An arginine in a surface loop gave this site much of its character, offering a positive charge beside an exposed stretch of lysine, tyrosine, proline and glycine. The target was a glutathione S-transferase family protein from Gammaproteobacteria, and the binder a 118-residue nanobody, numbered sequentially rather than by an antibody scheme. All structures were predicted, and every statement about binding was inferred from them without measurement.

Target sequence: MSPLKIFGMSKSRTFRVLWMVEELGIEYEHIPVEIGDQGTGSAEFLSINPNGRIPAIQDGELTLFESMAINLYLARKYPGRMMPDNLEDEARVVQWSFCVVNELEPGLLTLLRHRATYPEDQRDPQLADTTERELARPLAVLDQALTGKSYLVGEHFSAADLNVASVMAWAKASKVDFRAFPHVAAWMEQCLGRPASRAARR

Starting nanobody: EVQLVESGGGLVQPGGSLRLSCAASDYTLSNANVGWYRQAPGKGREFVAAINAKDQTDYADSVKGRFTISRDNSKNTVYLQMNSLRAEDTAVYYCAAYIRTEKSRTYWGQGTQVTVSS

This is the structural model for those sequences.
């Protein structure tokens, strides 16, 4: 019987799914797919994800893309605490998963590109600085939500923390200033320092 | 067809102990992710304990230190040892296990009643 297949590369959004399966302690097969015409643009990969983006999974007959949807699926599939056991907290897990990709990820990707991954002659430092200032509102929302709490939802680490922190990893790589967001800073360190997160980066 | 069967429930006095068992028909629990959940009257189902394929364990705060989940591969059984039982532990206890079959999914037992009463 074939294990869960995860398509992507660890230095991409695929990290989010690799982290989830390491937290769940399940058997999986990581199938490397590079960004580009021979990887994500290939006819073979487009039959798995027609958007041509990683990550994607194959789980028996199910193919699924969107890192947040994949992680919500995995968190519910297996016994454990990655998905809360009551409807209201489940809704909050979904809320944070949408929030991070809508309110934080676009600006964080811009920062990552213009401070770390683009060639220096293609970087726009003024755009990066403006983008960081614009991220202050969603970062303040996250910081306030973490005030007096160790986790975003409930009393233990869940898919909400994993999904949000996996996106926030780009903020660390982009040298975002967290002095105004001390609860985010502390929470990020604990989340990204988990053994499963470290295993997923390799 | 996979069937999970819980056993070992019953009536016990506060401070007492019980050991619940979860067994699967015709399928192994050796590498399964297995969880115990409970549901008290008028309440939602809540997480109690879990053991994953790597034998890492997790516990709800309300039972940590009192309950122990374990696996015995020679008997194809997962156990929940419940010590120092309290009235608030009274519930129907369910085993849930992810089992790889033609339709790999998490399966649930019918539950076993635990009643803690003086």
């Amino acid at each position: 019987m074939s294990p869960l297949k995860i398509f992507g590369m660890s230095k991409s959004r695929t990290f989010r799914v690799l982290w989830m399966v390491e937290e769940l302690g399940i058997e999986y097969e990581h199938i490397p797919v590079e960004i580009g015409d021979q990887g994500t643009g290939s006819a073979e990969f487009l039959s798995i994800n027609p958007n041509g983006r990683i990550p994607a999974i194959q789980d028996g007959e199910l193919t699924l893309f969107e890192s947040m949807a994949i992680n919500l699926y995995l968190a519910r599939k297996y016994p454990g605490r990655m998905m809360p056991d009551n409807l209201e907290d489940e809704a909050r897990v979904v809320q944070w998963s949408f929030c991070v990709v809508n309110e934080l990820e676009p600006g964080l990707l811009t920062l990552l590109r213009h401070r770390a991954t683009y060639p220096e002659d293609q970087r726009d430092p003024q755009l990066a600085d403006t983008t960081e200032r614009e991220l202050a509102r969603p970062l303040a929302v996250l910081d306030q939500a973490l005030t007096g709490k160790s986790y975003l939802v409930g009393e233990h680490f869940s898919a909400a923390d994993l999904n949000v922190a996996s996106v926030m990893a780009w903020a660390k790589a982009s040298k975002v200033d967290f002095r105004a967001f001390p609860h985010v800073a502390a929470w990020m360190e604990q989340c990204l320092g988990r053994p499963a997160s470290r295993a997923a980066r390799r | 067809e996979v069937q999970l069967v819980e056993s070992g429930g019953g009536l016990v006095q506060p401070g007492g102990s019980l050991r619940l068992s979860c067994a699967a028909s015709d399928y192994t629990l050796s590498n399964a992710n297995v969880g115990w959940y409970r549901q008290a009257p008028g309440k939602g189902r809540e997480f109690v304990a879990a053991i994953n394929a790597k034998d890492q364990t997790d516990y709800a705060d309300s039972v940590k230190g009192r309950f122990t989940i374990s696996r015995d591969n020679s008997k194809n059984t997962v156990y929940l040892q419940m010590n120092s039982l309290r009235a608030e532990d009274t519930a129907v206890y369910y085993c849930a296990a992810y089992i790889r079959t033609e339709k790999s999914r998490t399966y649930w037992g019918q539950g076993t009643q635990v009643t803690v009463s003086s």

In the starting model, that arginine, target R81, formed a salt bridge with binder D58 and lay against framework residue F47. The binder's CDR1 and CDR2 met target E22, L24 and G25, while CDR3 reached the target's N-terminus and K77 to P79.

The first design, N33D+D58Q, was expected to reduce affinity greatly, and no reliable complex was modelled. Binder N33 had hydrogen-bonded to the backbone of target L24 and rested on Y78. Aspartate lacks the amide hydrogen-bond donor, and glutamine at 58 lacks the charge that paired with target R81, so either could have been responsible.

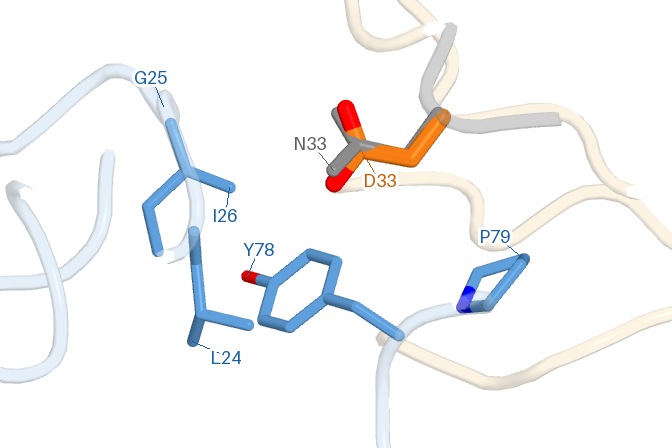
N33D overlaid on the earlier pose near target L24, G25 and Y78, with the old side chain gray, the new one orange and target residues blue. Only one of the repeated predictions is pictured each time, with dashes for its possible hydrogen bonds; the text goes by what most predictions agree on, which may be fewer bonds.

K54V+Y59R was strongly disfavored by the calculation and yielded no dependable pose. Valine could not preserve the salt bridge from binder K54 to target E22. Binder Y59 had bonded to target R81 through its backbone, which arginine retains, although the added positive charge may have been unwelcome there.

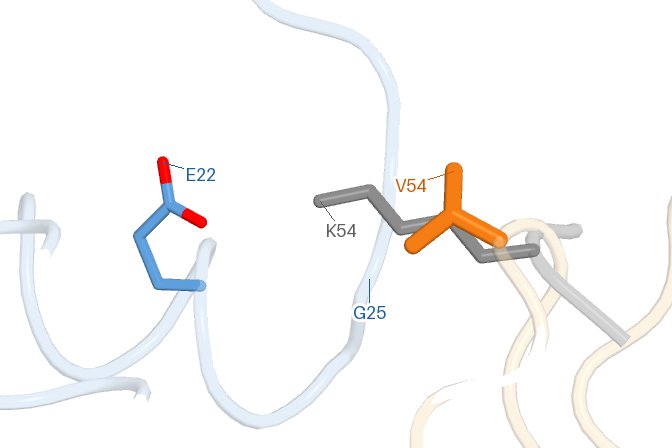
K54V beside target E22 and G25.

With N31G+R105Q, predicted binding was improved, and this became the best design so far. Neither binder position made steady contact with the target before or after, so the contacts did not explain the gain.

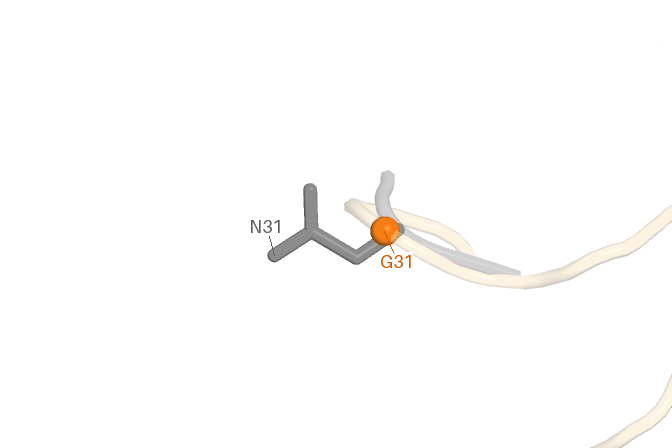
N31G, with no target residue close enough to be drawn.

Adding T101L+T106M sharply reduced predicted binding and left the placement uncertain. Binder T101 had only grazed target M1, but T106 had packed against P79 and hydrogen-bonded to the backbone of K77. Methionine is longer and has no hydroxyl, plausibly a poor fit against that backbone.

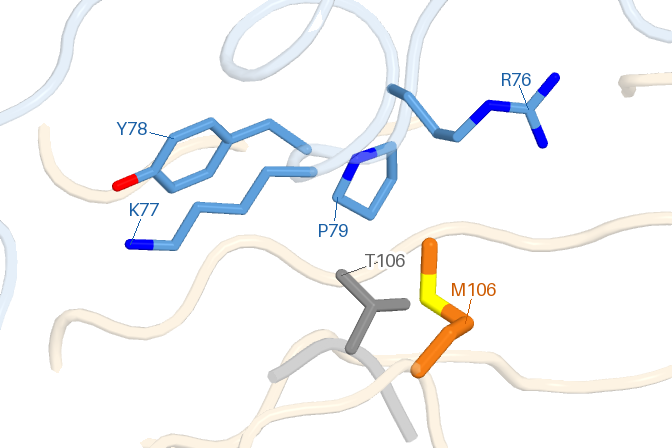
T106M beside target R76, K77, Y78 and P79.

The calculation heavily disfavored D58Q+Y98W, finding no convincing complex. The charge opposite target R81 was again removed. Binder Y98 had lain against target K77 and Y78 and hydrogen-bonded to K77, an arrangement that a larger ring without a hydroxyl may not have reproduced.

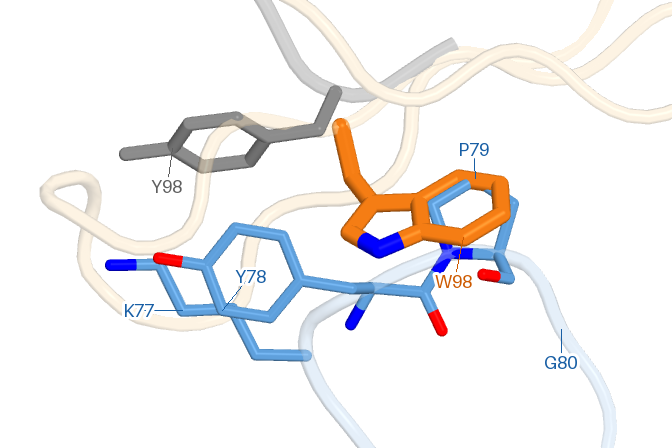
Y98W overlaid on the earlier pose near target K77 to G80.

Q56R+E102I was also expected to reduce affinity greatly, with no settled pose. Binder Q56 and E102 had merely brushed target G25 and M1, respectively. Together the mutations made the binder more positive, but such faint contacts gave no clear explanation.

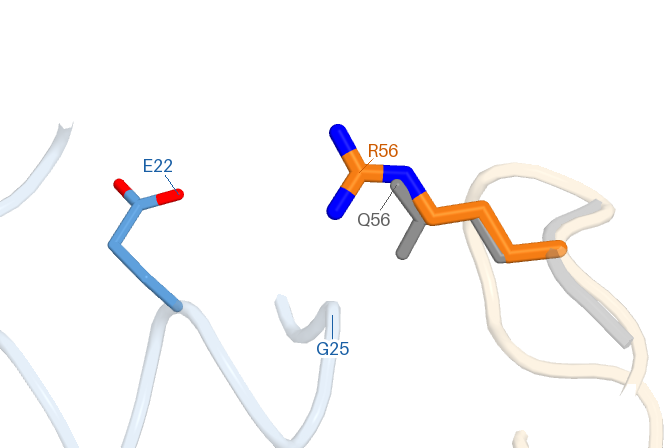
Q56R overlaid on the earlier pose near target E22 and G25.

T28S+S104Q was expected to enhance affinity, and both mutations were carried forward. Binder position 28 stayed out of steady contact. At 104, serine had hardly reached target M1 and K77, whereas glutamine hydrogen-bonded to K77, suggesting that the longer polar side chain bridged a gap.

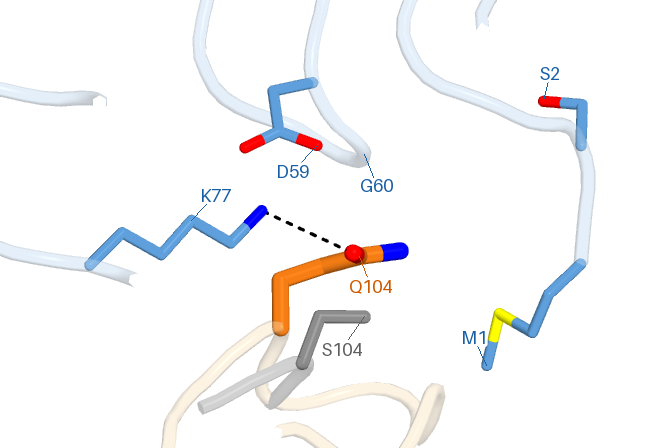
S104Q among target M1, S2, D59, G60 and K77.

For A50T+Y98I, predicted binding fell far below that of the best design so far, and no pose could be trusted. Binder A50 had just touched target G80, and Y98 had packed against K77 and Y78. Both replacements branch close to the backbone and may have crowded this target loop.

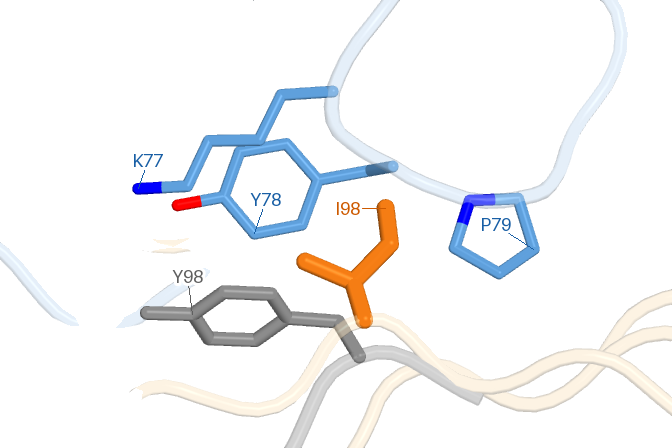
Y98I overlaid on the earlier pose near target K77, Y78 and P79.

T101V+Q104S was disfavored, though less severely. Binder V101 grazed target M1 as threonine had. Restoring serine at 104 removed that residue's hydrogen bond to target K77, while binder Y98 regained one to the same lysine. The result supported a benefit from glutamine, although the valine prevented a clean test.

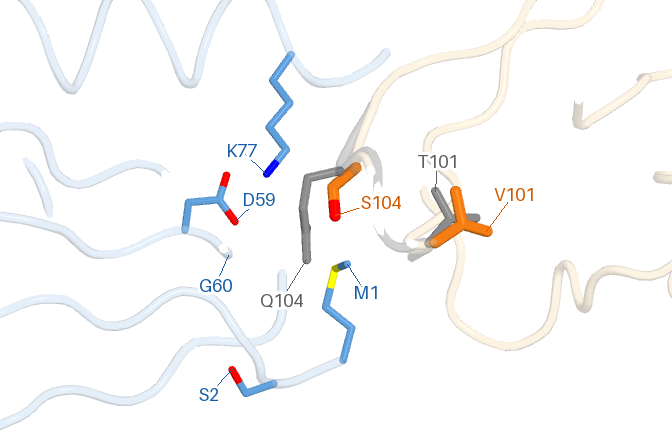
Q104S and T101V near target M1, S2, D59, G60 and K77.

N52Q+T101P brought a large drop in predicted binding, with no credible complex. Binder N52 had sat against target G25, where an extra methylene may not have fitted. Proline at 101, a position in only slight contact with target M1, could also have distorted CDR3.

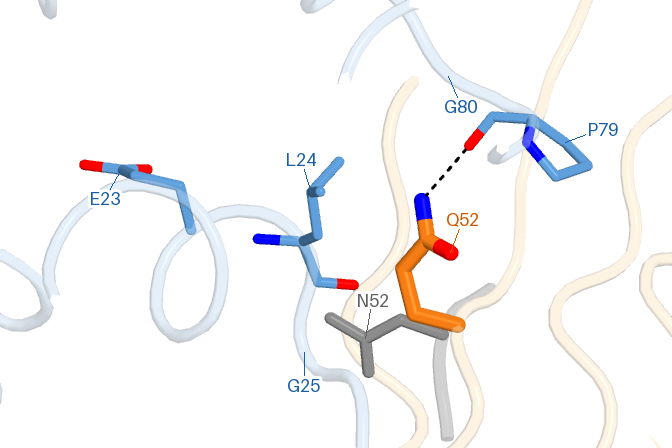
N52Q near target E23, L24, G25, P79 and G80.

N52Q+Q104N was likewise strongly disfavored and gave no reliable pose. It lengthened the binder amide facing target G25 and shortened the one bonded to target K77. The recurrence of N52Q cast suspicion on it, but it was never tested alone.

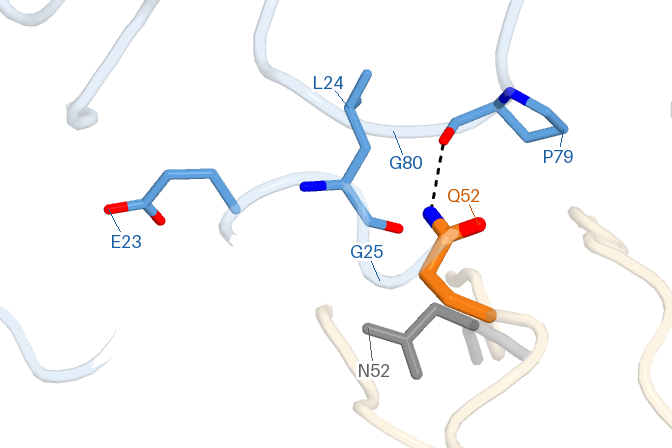
N52Q shown with target E23 to G25, P79 and G80.

Y98P+I99L was favored by the calculation and became the best design so far. Binder P98 kept the packing against target K77 and Y78 and extended it to P79, while position 99 still made no steady contact. Elsewhere, binder A50 settled against target P79, N52 hydrogen-bonded to the backbone of L24, and D58 packed against R81. Hydrogen bonds were lost from binder Y37 to target G80, and from binder Q104 and T106 to target K77. Proline's compact ring may have allowed a closer fit than tyrosine, tryptophan or isoleucine, though a contribution from I99L could not be excluded.

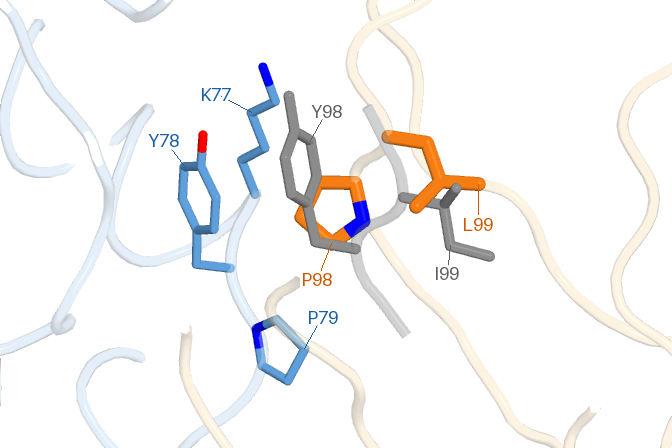
Y98P and I99L near target K77, Y78 and P79.

Predicted binding was greatly reduced by V34N+R100Y. Binder position 34 only skimmed target P79 with either residue. Binder R100, despite lying near the like charge of target K77, had formed a salt bridge with target D59, packed against M1, P3 and L4, and hydrogen-bonded to Y78. Tyrosine kept only the bond to Y78, and binder Q104 also lost its packing on target G60. Losing arginine's charge and reach seemed the likelier cause, although asparagine at 34 may have disturbed the nanobody's core.

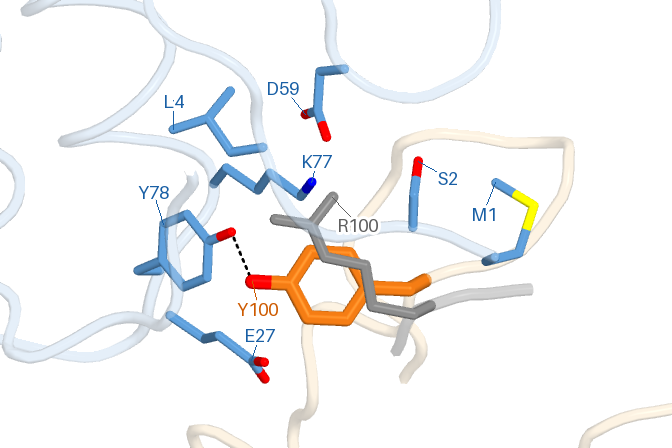
R100Y among target M1, S2, L4, E27, D59, K77 and Y78.

G35M+Y59T was expected to weaken affinity severely, and the binder could not be placed with confidence. Binder G35 had lain just within reach of target P79, perhaps leaving no room for a side chain. Threonine at 59 may additionally have shifted the binder backbone that bonded to target R81.

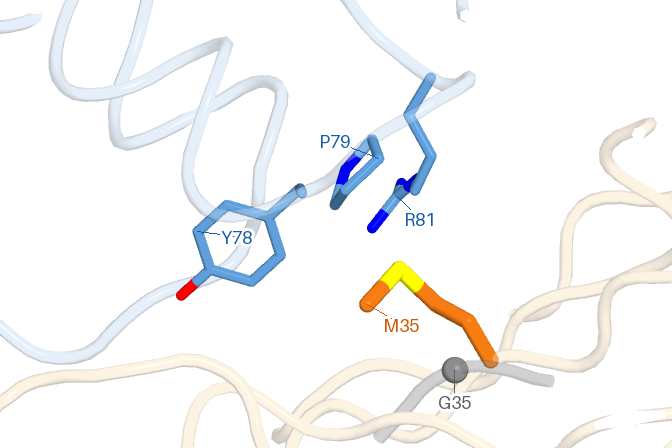
G35M near target Y78, P79 and R81.

The calculation strongly disfavored G35S+D58E, again without a dependable complex. Serine added only a little bulk near target P79, and glutamate preserved the charge with which binder D58 had engaged target R81. The result suggested tight spacing at one or both positions.

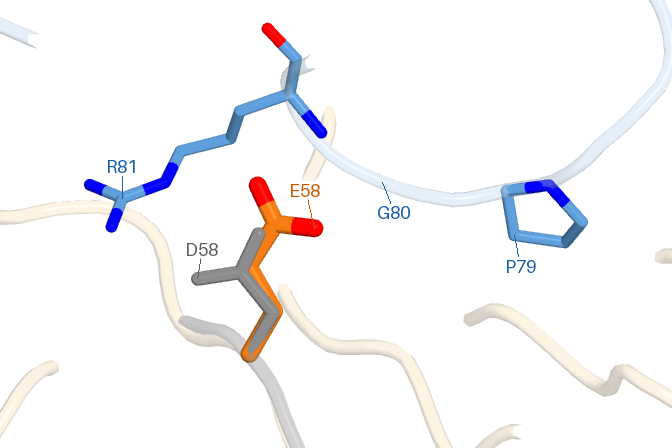
D58E overlaid on the earlier pose near target P79, G80 and R81.

With R100Q+T106D, predicted binding was much reduced and no trustworthy pose emerged. Glutamine, like tyrosine, could not replace the salt bridge from binder R100 to target D59. Binder T106 by then only brushed target K77, and a potentially complementary aspartate there did not rescue the design.

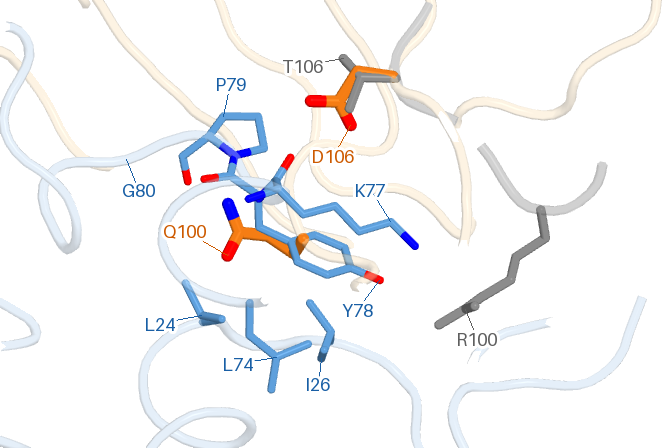
R100Q and T106D overlaid on the earlier pose near target L24, I26, L74 and K77 to G80.

The best design overall carried T28S+N31G+Y98P+I99L+S104Q+R105Q. It was strongly favored over the starting nanobody, and its interface was predicted with confidence.

Final nanobody: EVQLVESGGGLVQPGGSLRLSCAASDYSLSGANVGWYRQAPGKGREFVAAINAKDQTDYADSVKGRFTISRDNSKNTVYLQMNSLRAEDTAVYYCAAPLRTEKQQTYWGQGTQVTVSS

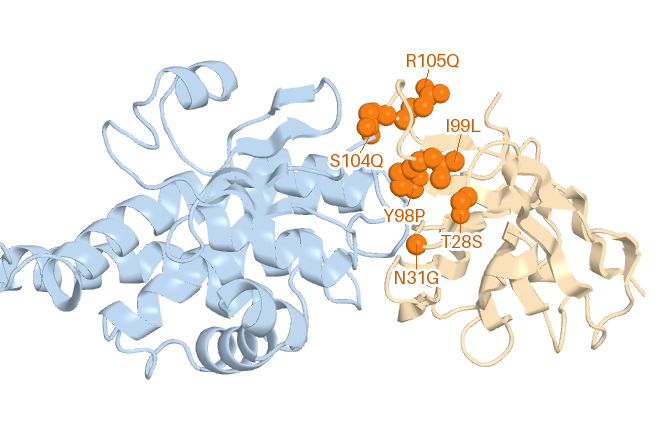
The final complex, with the target pale blue, the binder pale orange and side chains that differ from the start as orange spheres.

Taken together, the predictions favored a close fit around target K77 to G80, with compact P98, A50 and G35 on the binder and packing from framework Y37 and F47. Complementary charges surrounded this patch: binder D58 and D61 paired with target R81, binder K54 with target E22, and binder R100 with target D59. The short amides of binder N33 and N52 suited the backbone of target L24, and glutamine was preferred at binder position 104, which ended against target D59 and G60. Since mutations came in pairs, these individual preferences remained inferences. The calculations argued against removing the salt-bridging charges, lengthening binder residues 52 or 58, and adding bulk opposite target P79 and G80.